The target was a DUF2726 domain-containing protein from Enterobacteriaceae.

Target sequence: MDEHDQQADINADADENAALDGLSEYFIKKNTILPKVLMDLYVRLSAVFSGQYIIAPQVLARDLVELELEDEPVAPVDVLQAQQYADEFVFDFVLSDAHTGELVLAMINEDAISAQPEGEFIIALFKRTHIPVFRYETLSGLDDNALAVNIAESIDDGRFS

Starting minibinder sequence: GVTLPPDLTRAEKEMYLRIARDLIYRNAANRAAARPGSRPAQRYRRRVDYFKRVEALLEEALA

Co-folded model of the target and the binder:
């Protein structure tokens, strides 16, 4: 019994290693986790908001909203589709309060909204749930003070809209 | 209460069934990781129950 179980465990480990060896030819190390433009924006955000906000790159929308089912929805396919969209839409950055961890703002490039079929739905969802979204096109013309002001305005607009 | 649109194609039903099953799996896993009896565990249980009803509707529609 124990010897057979031990042999089966050894064979299962060898089988897992053989499967991994076969799959490893299809994968390579990514060069970077962020494209250069997002890395540059991260550096700017860190410089402006150090100690005030935690900056998380590439956050799924599903991690920023929760499904509440106290009053069960009548149209379940809409719920399934909304959940699928939240699983697929990625924000460029999320700012949370450095002391409390509370969600403050999500940031997304306008091109990413229009490039994804879920983009307008997710933006409308975040507006209705009062999660501030900073939508940007290019930031090369804004200095860091102007960036901070625009982000503060987006935070205020989302909270009160 | 819970109803399906009458004009879903078979392909759409199969797609939504896969989504419902994935949501059942994920919420059941989150429930198992949550502290028993906690508010998060209760929310995950309600989601599992809801999506199981949705799964049953889709399975019947595909039968």
């Amino acid at each position: 019994m124990d010897e057979h179980d031990q042999q089966a465990d050894i064979n299962a480990d060898a089988d897992e290693n053989a499967a991994l060896d076969g799959l490893s030819e299809y994968f390579i190390k990514k060069n970077t986790i962020l494209p250069k433009v997002l890395m540059d924006l991260y550096v700017r955000l860190s410089a402006v908001f150090s100690g005030q906000y935690i900056i998380a790159p590439q956050v799924l929308a599903r991690d920023l909203v929760e499904l509440e089912l106290e009053d069960e929805p009548v149209a379940p396919v809409d719920v399934l589709q909304a959940q699928q969209y939240a699983d697929e839409f990625v924000f460029d950055f999320v700012l949370s309060d450095a002391h409390t961890g509370e969600l403050v703002l999500a940031m997304i490039n306008e091109d990413a909204i229009s490039a994804q079929p879920e983009g307008e739905f997710i933006i409308a969802l975040f507006k209705r749930t009062h999660i501030p979204v900073f939508r940007y096109e290019t930031l090369s013309g804004l200095d860091d003070n102007a960036l901070a002001v625009n982000i503060a305005e987006s935070i205020d607009d989302g909270r009160f809209s | 209460g819970v109803t399906l649109p009458p004009d879903l194609t078979r392909a759409e039903k199969e797609m939504y069934l896969r989504i419902a099953r994935d949501l059942i799996y994920r919420n059941a896993a989150n429930r198992a990781a949550a502290r028993p009896g906690s508010r998060p565990a209760q929310r995950y249980r309600r989601r599992v129950d809801y999506f199981k009803r949705v799964e049953a509707l889709l399975e019947e529609a595909l039968a």

Every structure and outcome here reflects a computed view of the interface, not a laboratory measurement.

The first design combined G1V and R43Y. In the starting binder, Gly1 only grazed target Val74, while Arg43, on helix 2, formed a salt bridge with target Glu66. The pair was predicted to improve binding, and this design became the parent sequence. Val1 remained peripheral, but Tyr43 traded the salt bridge for a hydrogen bond to the backbone of target Leu69. Helix 1 gained packing against target Leu67, Gln83 and Gln84, while helix 2 lost some contacts. The tyrosine may have helped reseat the helices, although the two mutations were not separated here.

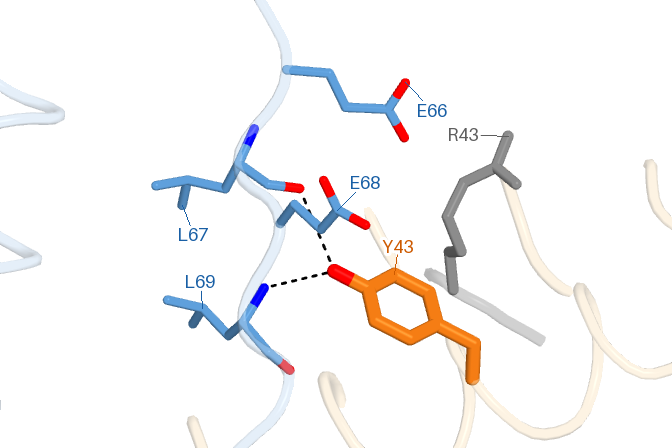
R43Y beside target Glu66, Leu67 and Leu69, with the old side chain in gray, the new one in orange and target residues in blue. In every panel, a dashed line is a polar contact in that particular model; the text follows the consensus of the predictions, so the two can differ.

T3R, M15P and Y50R came next. Thr3, in the binder's N-terminal loop, shared a backbone hydrogen bond with target Val74, and Met15 rested on target Gln84. Tyr50 lay against target Glu72 and Pro73, bonding to the proline's backbone. This combination was predicted to impair binding severely, and no reliable arrangement of the complex emerged. A proline within helix 1 and the loss of an aromatic ring were both plausible causes.

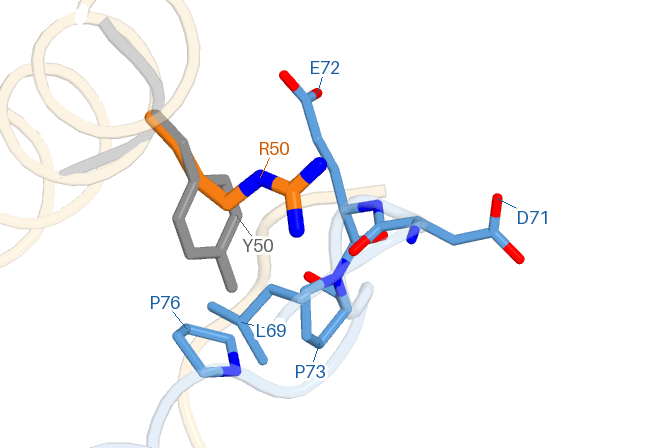
Y50R overlaid on the parent's pose, near target Leu69, Glu72 and Pro73.

Another design carried T3S, D22S and R47P. Thr3 held its backbone bond to target Val74, Asp22 had sat near the like-charged target Asp87 in the starting complex, and Arg47 touched target Leu69 and bonded to its backbone. A large impairment of binding was predicted, with the binder's position left uncertain. Proline lacks the amide hydrogen that helices rely on, so it may have distorted helix 2.

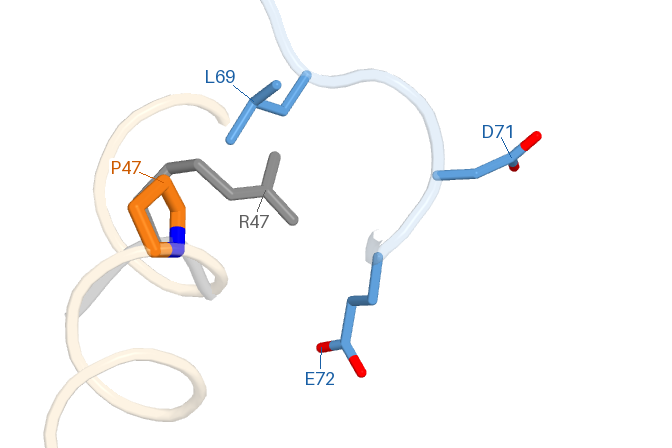
R47P superimposed on the parent's pose, with target Leu69, Asp71 and Glu72.

V2L was made alone, lengthening a binder loop residue that leaned on target Pro76. It was predicted to improve binding and was carried into the parent sequence. Leu2 now lay against target Val74, and binder Tyr50 regained contact with target Leu69. The longer aliphatic side chain probably reached this nonpolar patch more easily.

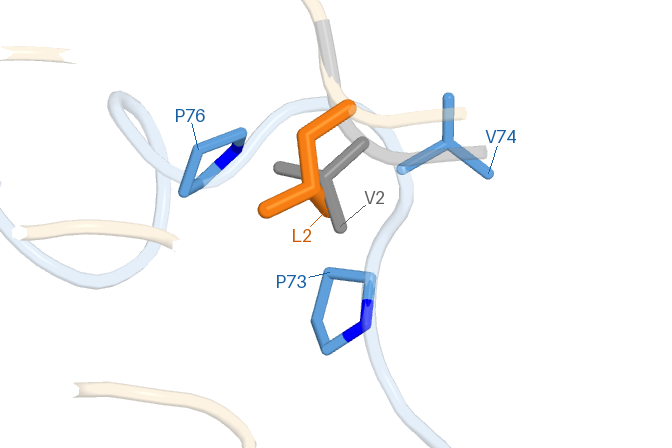
V2L next to target Pro73, Val74 and Pro76.

Y16S and R53A shortened a side chain on each binder helix. Tyr16 had covered Val77, Leu80 and Gln81 on a target helix, and Arg53 had formed a salt bridge with target Glu72. Together the mutations were predicted to impair binding greatly. No dependable pose was obtained, so the cost of removing the ring could not be separated from that of removing the charge.

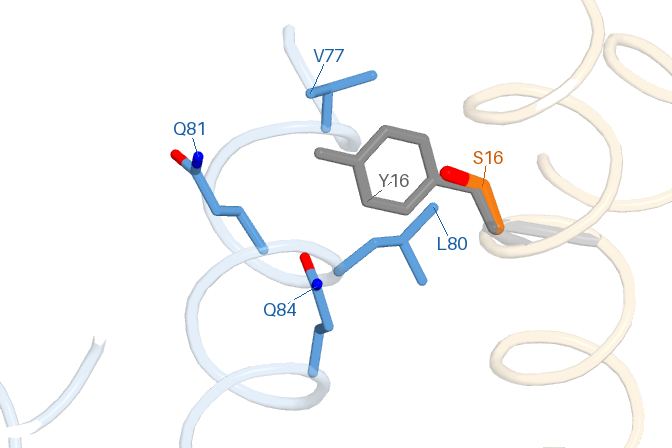
Y16S placed on the parent's pose, facing target Val77, Leu80 and Gln81.

The pairing of T3I with Y16V put branched hydrophobic residues at the binder's backbone link to target Val74 and at its contact with target Val77, Leu80 and Gln81. Predicted binding was sharply impaired, and the binder could not be placed with confidence. Valine, though nonpolar, may have been too short to cover the same surface as tyrosine, but Ile3 could also have contributed.

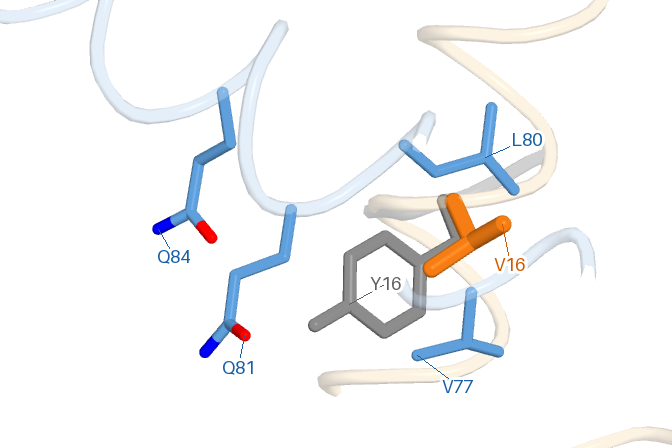
Y16V overlaid on the parent's pose, opposite target Val77, Leu80 and Gln81.

L2Q and T3K both fell in the binder's loop, where Leu2 met target Val74 through its side chain and Thr3 met it through the backbone. The design was predicted to impair binding heavily and gave no trustworthy pose. Polar side chains were perhaps a poor match for the nonpolar stretch of target from Pro73 to Pro76.

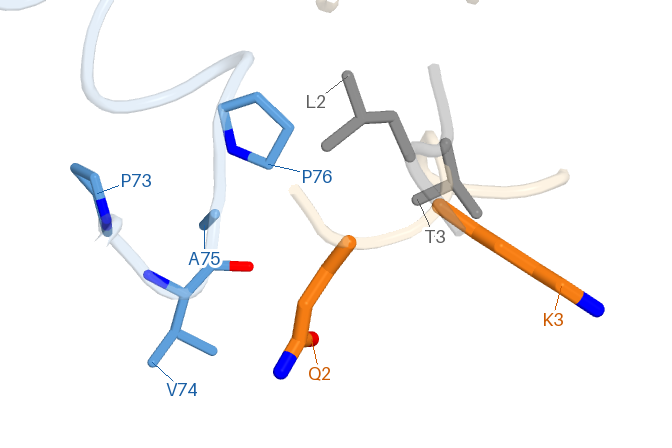
L2Q and T3K alongside target Pro73, Val74, Ala75 and Pro76.

Binder helix 2 then received R45Q, R47N and L58F. Arg45 had no consistent partner, Arg47 lay on target Leu69 and bonded to its backbone, and Leu58 scarcely reached target Leu80. An improvement in binding was predicted, and all three mutations entered the parent sequence. Phe58 settled against target Leu80. Asn47 kept only a faint contact with target Leu69, but binder Arg46 now bonded to the backbone of target Leu69 and Glu70. The larger ring probably filled a gap while the neighboring arginine took over the hold on the loop, though no single mutation could be credited.

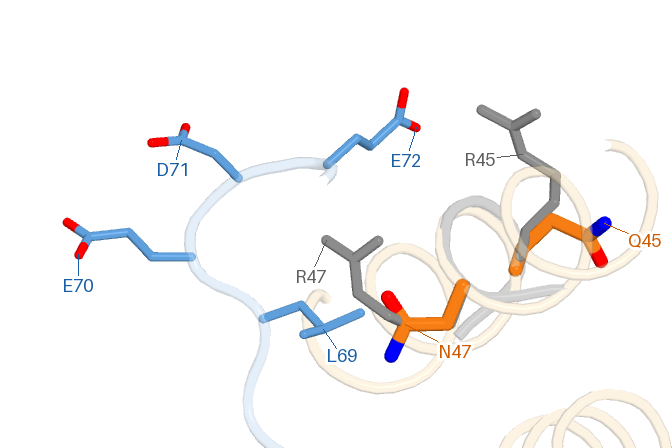
R47N and R45Q with the target loop from Leu69 to Glu72.

The following design joined L2V, T3K and A33G. By now Leu2 spanned target Val74 and Pro76, Thr3 still bonded to target Val74, and Ala33 made no lasting contact. These mutations were predicted to impair binding markedly. Val2 kept the same partners, but Lys3 lost the backbone hydrogen bond and only skimmed the target. That loss was a likely contributor, suggesting that a side chain can matter even where the main chain makes the bond.

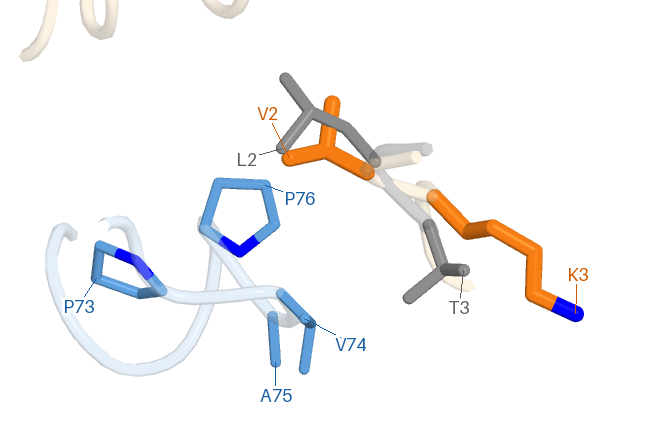
L2V and T3K beside the target segment from Pro73 to Pro76.

V1G restored the binder's original first residue, where valine had only brushed target Val74. Predicted binding was essentially unchanged, and the parent sequence kept Val1. Glycine made the same marginal contact, which pointed to R43Y as the more important mutation in the first design.

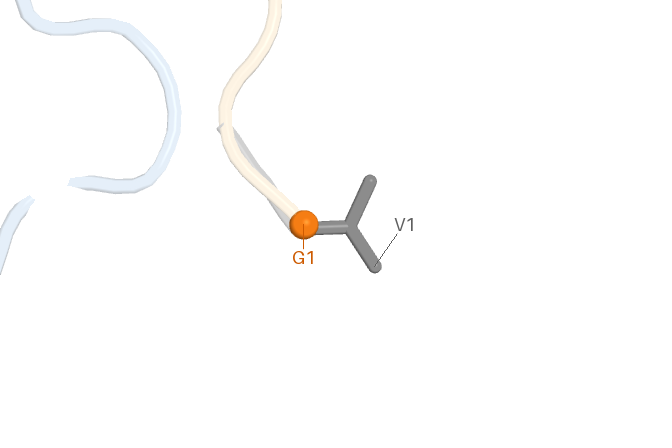
V1G, with no target residue near enough to be drawn.

F51W enlarged a ring on binder helix 2 that nestled among target Leu67, Leu69 and Val79. On its own, it was predicted to impair binding drastically. Without a reliable pose the cause could only be inferred, but a site that accommodated phenylalanine may have had no room for the bulkier indole.

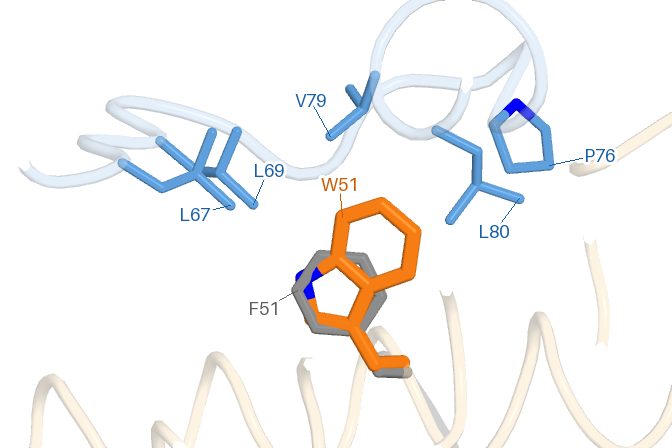
F51W superimposed on the parent's pose, among target Leu67, Leu69 and Val79.

L23Q, Y43W and R53N were introduced together. Leu23 had rested on target Gln83, Tyr43 had bonded to the backbone of target Leu67 and Leu69, and Arg53 had paired with target Glu72. The prediction was for greatly impaired binding, with no well-defined complex. A nonpolar side chain, a hydroxyl group and a positive charge had all gone at once, and any of them might have mattered.

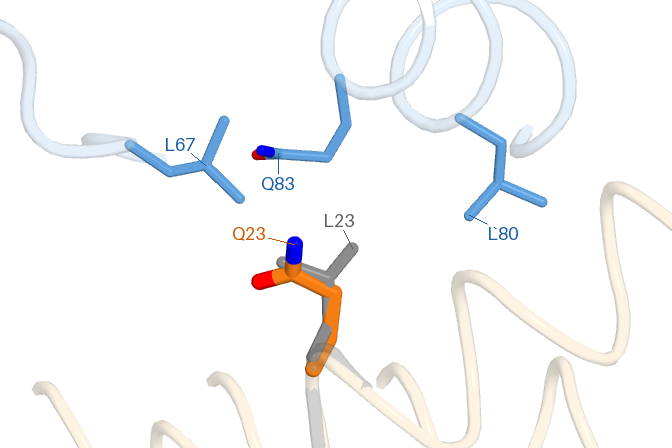
L23Q placed on the parent's pose, near target Leu67, Leu80 and Gln83.

Y16N changed only the binder tyrosine that lay across target Val77, Leu80 and Gln81. It was predicted to impair binding severely. Asn16 retained just Leu80 of those partners. New contacts appeared elsewhere, including a salt bridge from binder Arg26 to target Asp87, but binder Thr3, Met15 and Ile19 lost their respective interactions with target Val74, Gln84 and Gln83. The tyrosine therefore seemed both to cover the target helix and to keep neighboring parts of the binder in register.

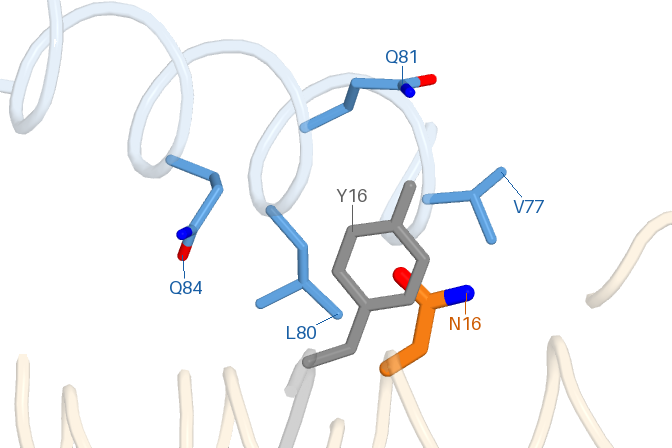
Y16N facing target Val77, Leu80, Gln81 and Gln84.

In the design bearing L4I, P5V and R46E, the replaced residues were Leu4, which grazed target Val77, Pro5, which sat against it, and Arg46, which bonded to the backbone of target Leu69 and Glu70. Binding was predicted to be strongly impaired, and the pose was uncertain. A glutamate side chain could not donate those hydrogen bonds and was probably repelled by the acidic target loop. Losing proline may also have loosened the binder's own loop.

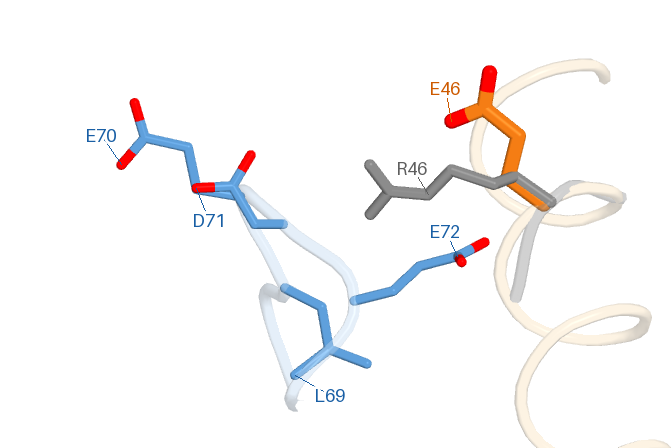
R46E overlaid on the parent's pose, beside target Leu69, Glu70, Asp71 and Glu72.

L2F, L8V and Y16W altered the sizes of three binder side chains. Leu2 had touched target Val74 and Pro76, Leu8 had just reached target Val77, and Tyr16 had covered target Val77, Leu80 and Gln81. The set was predicted to impair binding greatly, leaving no credible placement. The larger rings may have fitted poorly, though neither was examined alone.

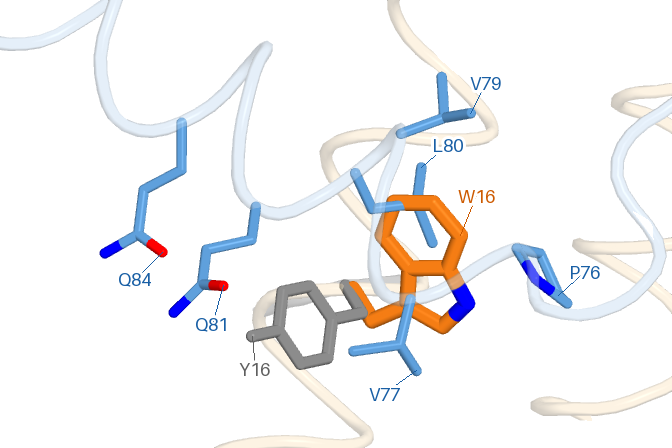
Y16W superimposed on the parent's pose, with target Val77, Leu80 and Gln81.

L2A and R26G trimmed the leucine lying on target Val74 and Pro76 and removed a helix 1 arginine close to the like-charged target Arg62. This design was predicted to impair binding. The binder shifted, and neither new residue held a steady contact. Despite some new packing by helix 2, contacts with target Gln83 and Gln84 were lost, as was the bond from binder Tyr43 to target Leu69. Any relief of repulsion was apparently outweighed by lost leucine packing or by glycine's flexibility in a helix.

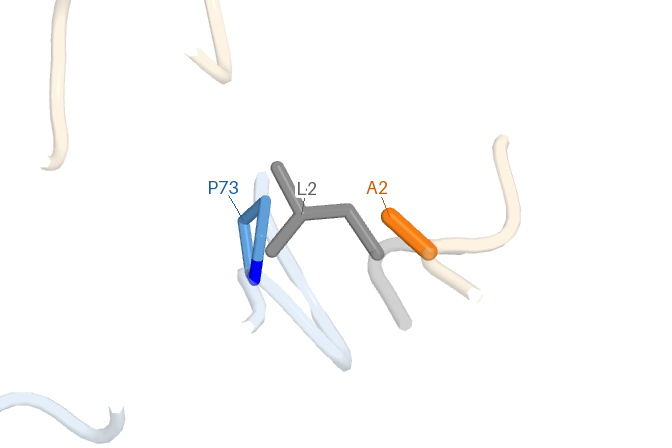
L2A near target Pro73, with the parent binder laid onto the new pose.

L2Y was combined with N47E, changing the binder's contact with target Val74 and Pro76 and a residue at the fringe of target Leu69. Predicted binding was badly impaired, and no reliable contacts were available to explain why. Tyrosine may have been too large or polar for its site, and Glu47 would have brought negative charge toward an already acidic target loop.

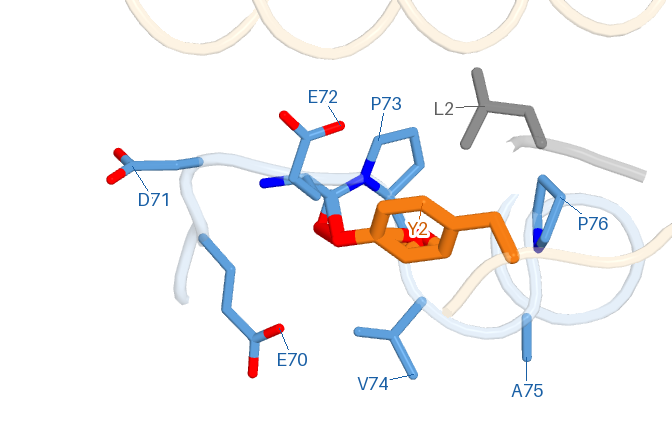
L2Y alongside the target stretch from Glu70 to Pro76.

P5V and Y16T replaced binder residues that shared target Val77, with Tyr16 also reaching target Leu80 and Gln81. They were predicted to impair binding sharply, and the complex was left poorly defined. Removing both rings plausibly uncovered the target valine.

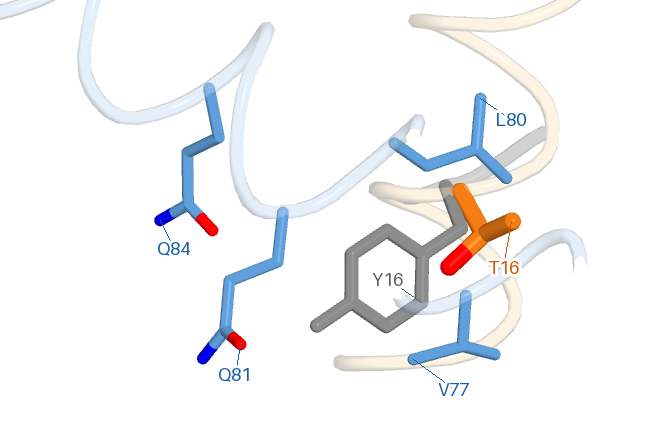
Y16T placed on the parent's pose, opposite target Val77, Leu80 and Gln81.

Y16H, made alone, offered target Val77, Leu80 and Gln81 an imidazole in place of the binder's phenol ring. A large impairment of binding was predicted, without a dependable pose. Histidine is smaller and more polar than tyrosine, so aromatic character by itself seemed insufficient here.

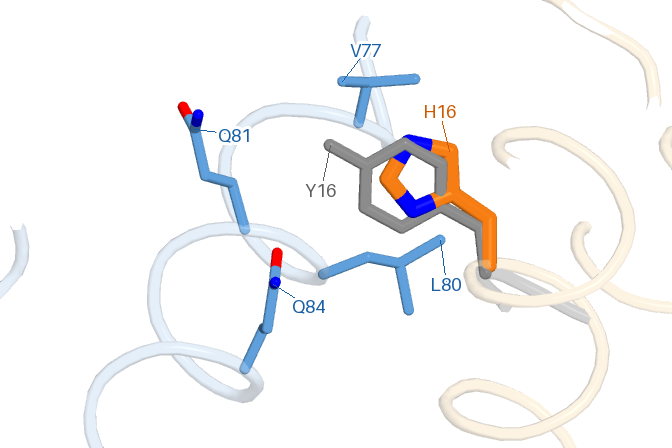
Y16H overlaid on the parent's pose, facing target Val77, Leu80, Gln81 and Gln84.

The best design overall carried G1V, V2L, R43Y, R45Q, R47N and L58F. Its interface was modelled with confidence, and together its mutations were predicted to improve binding greatly over the start.

Final sequence: VLTLPPDLTRAEKEMYLRIARDLIYRNAANRAAARPGSRPAQYYQRNVDYFKRVEALFEEALA

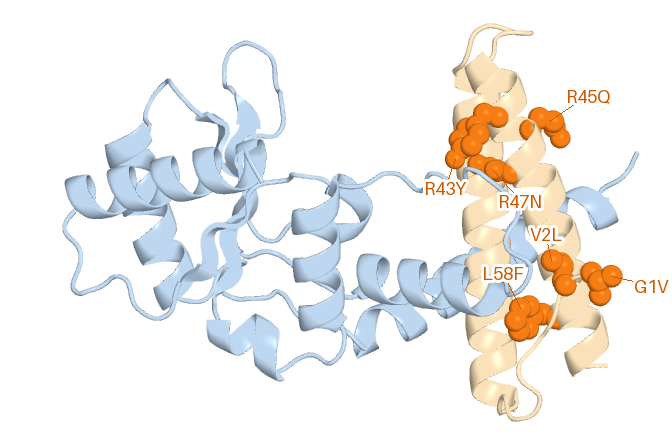
The whole final complex, with the target in pale blue, the binder in pale orange and side chains that differ from the start as orange spheres.

Along the target helix, the predictions favored closely fitted nonpolar and aromatic side chains. The clearest cases were binder Tyr16, over target Val77, Leu80 and Gln81, and binder Phe51, among target Leu67, Leu69 and Val79. The binder's Pro5, Met15, Ile19, Leu23, Val54 and Phe58 completed that surface. In its N-terminal loop, leucine was preferred at position 2 and threonine at position 3, with the backbone bond to target Val74 intact, while position 1 accepted glycine or valine.

Along the target's acidic loop, the favored designs supplied hydrogen bond donors and positive charge. Binder Tyr43, Arg46 and Tyr50 engaged the target backbone, Tyr44 bonded to target Glu66, and Arg53 paired with target Glu72. The predictions argued most directly against smaller polar residues at binder position 16 and tryptophan at 51. With less certainty, because those mutations came in groups, they also disfavored prolines within the helices, glutamates facing the acidic loop, lysine at position 3, and very small, polar or aromatic residues at position 2.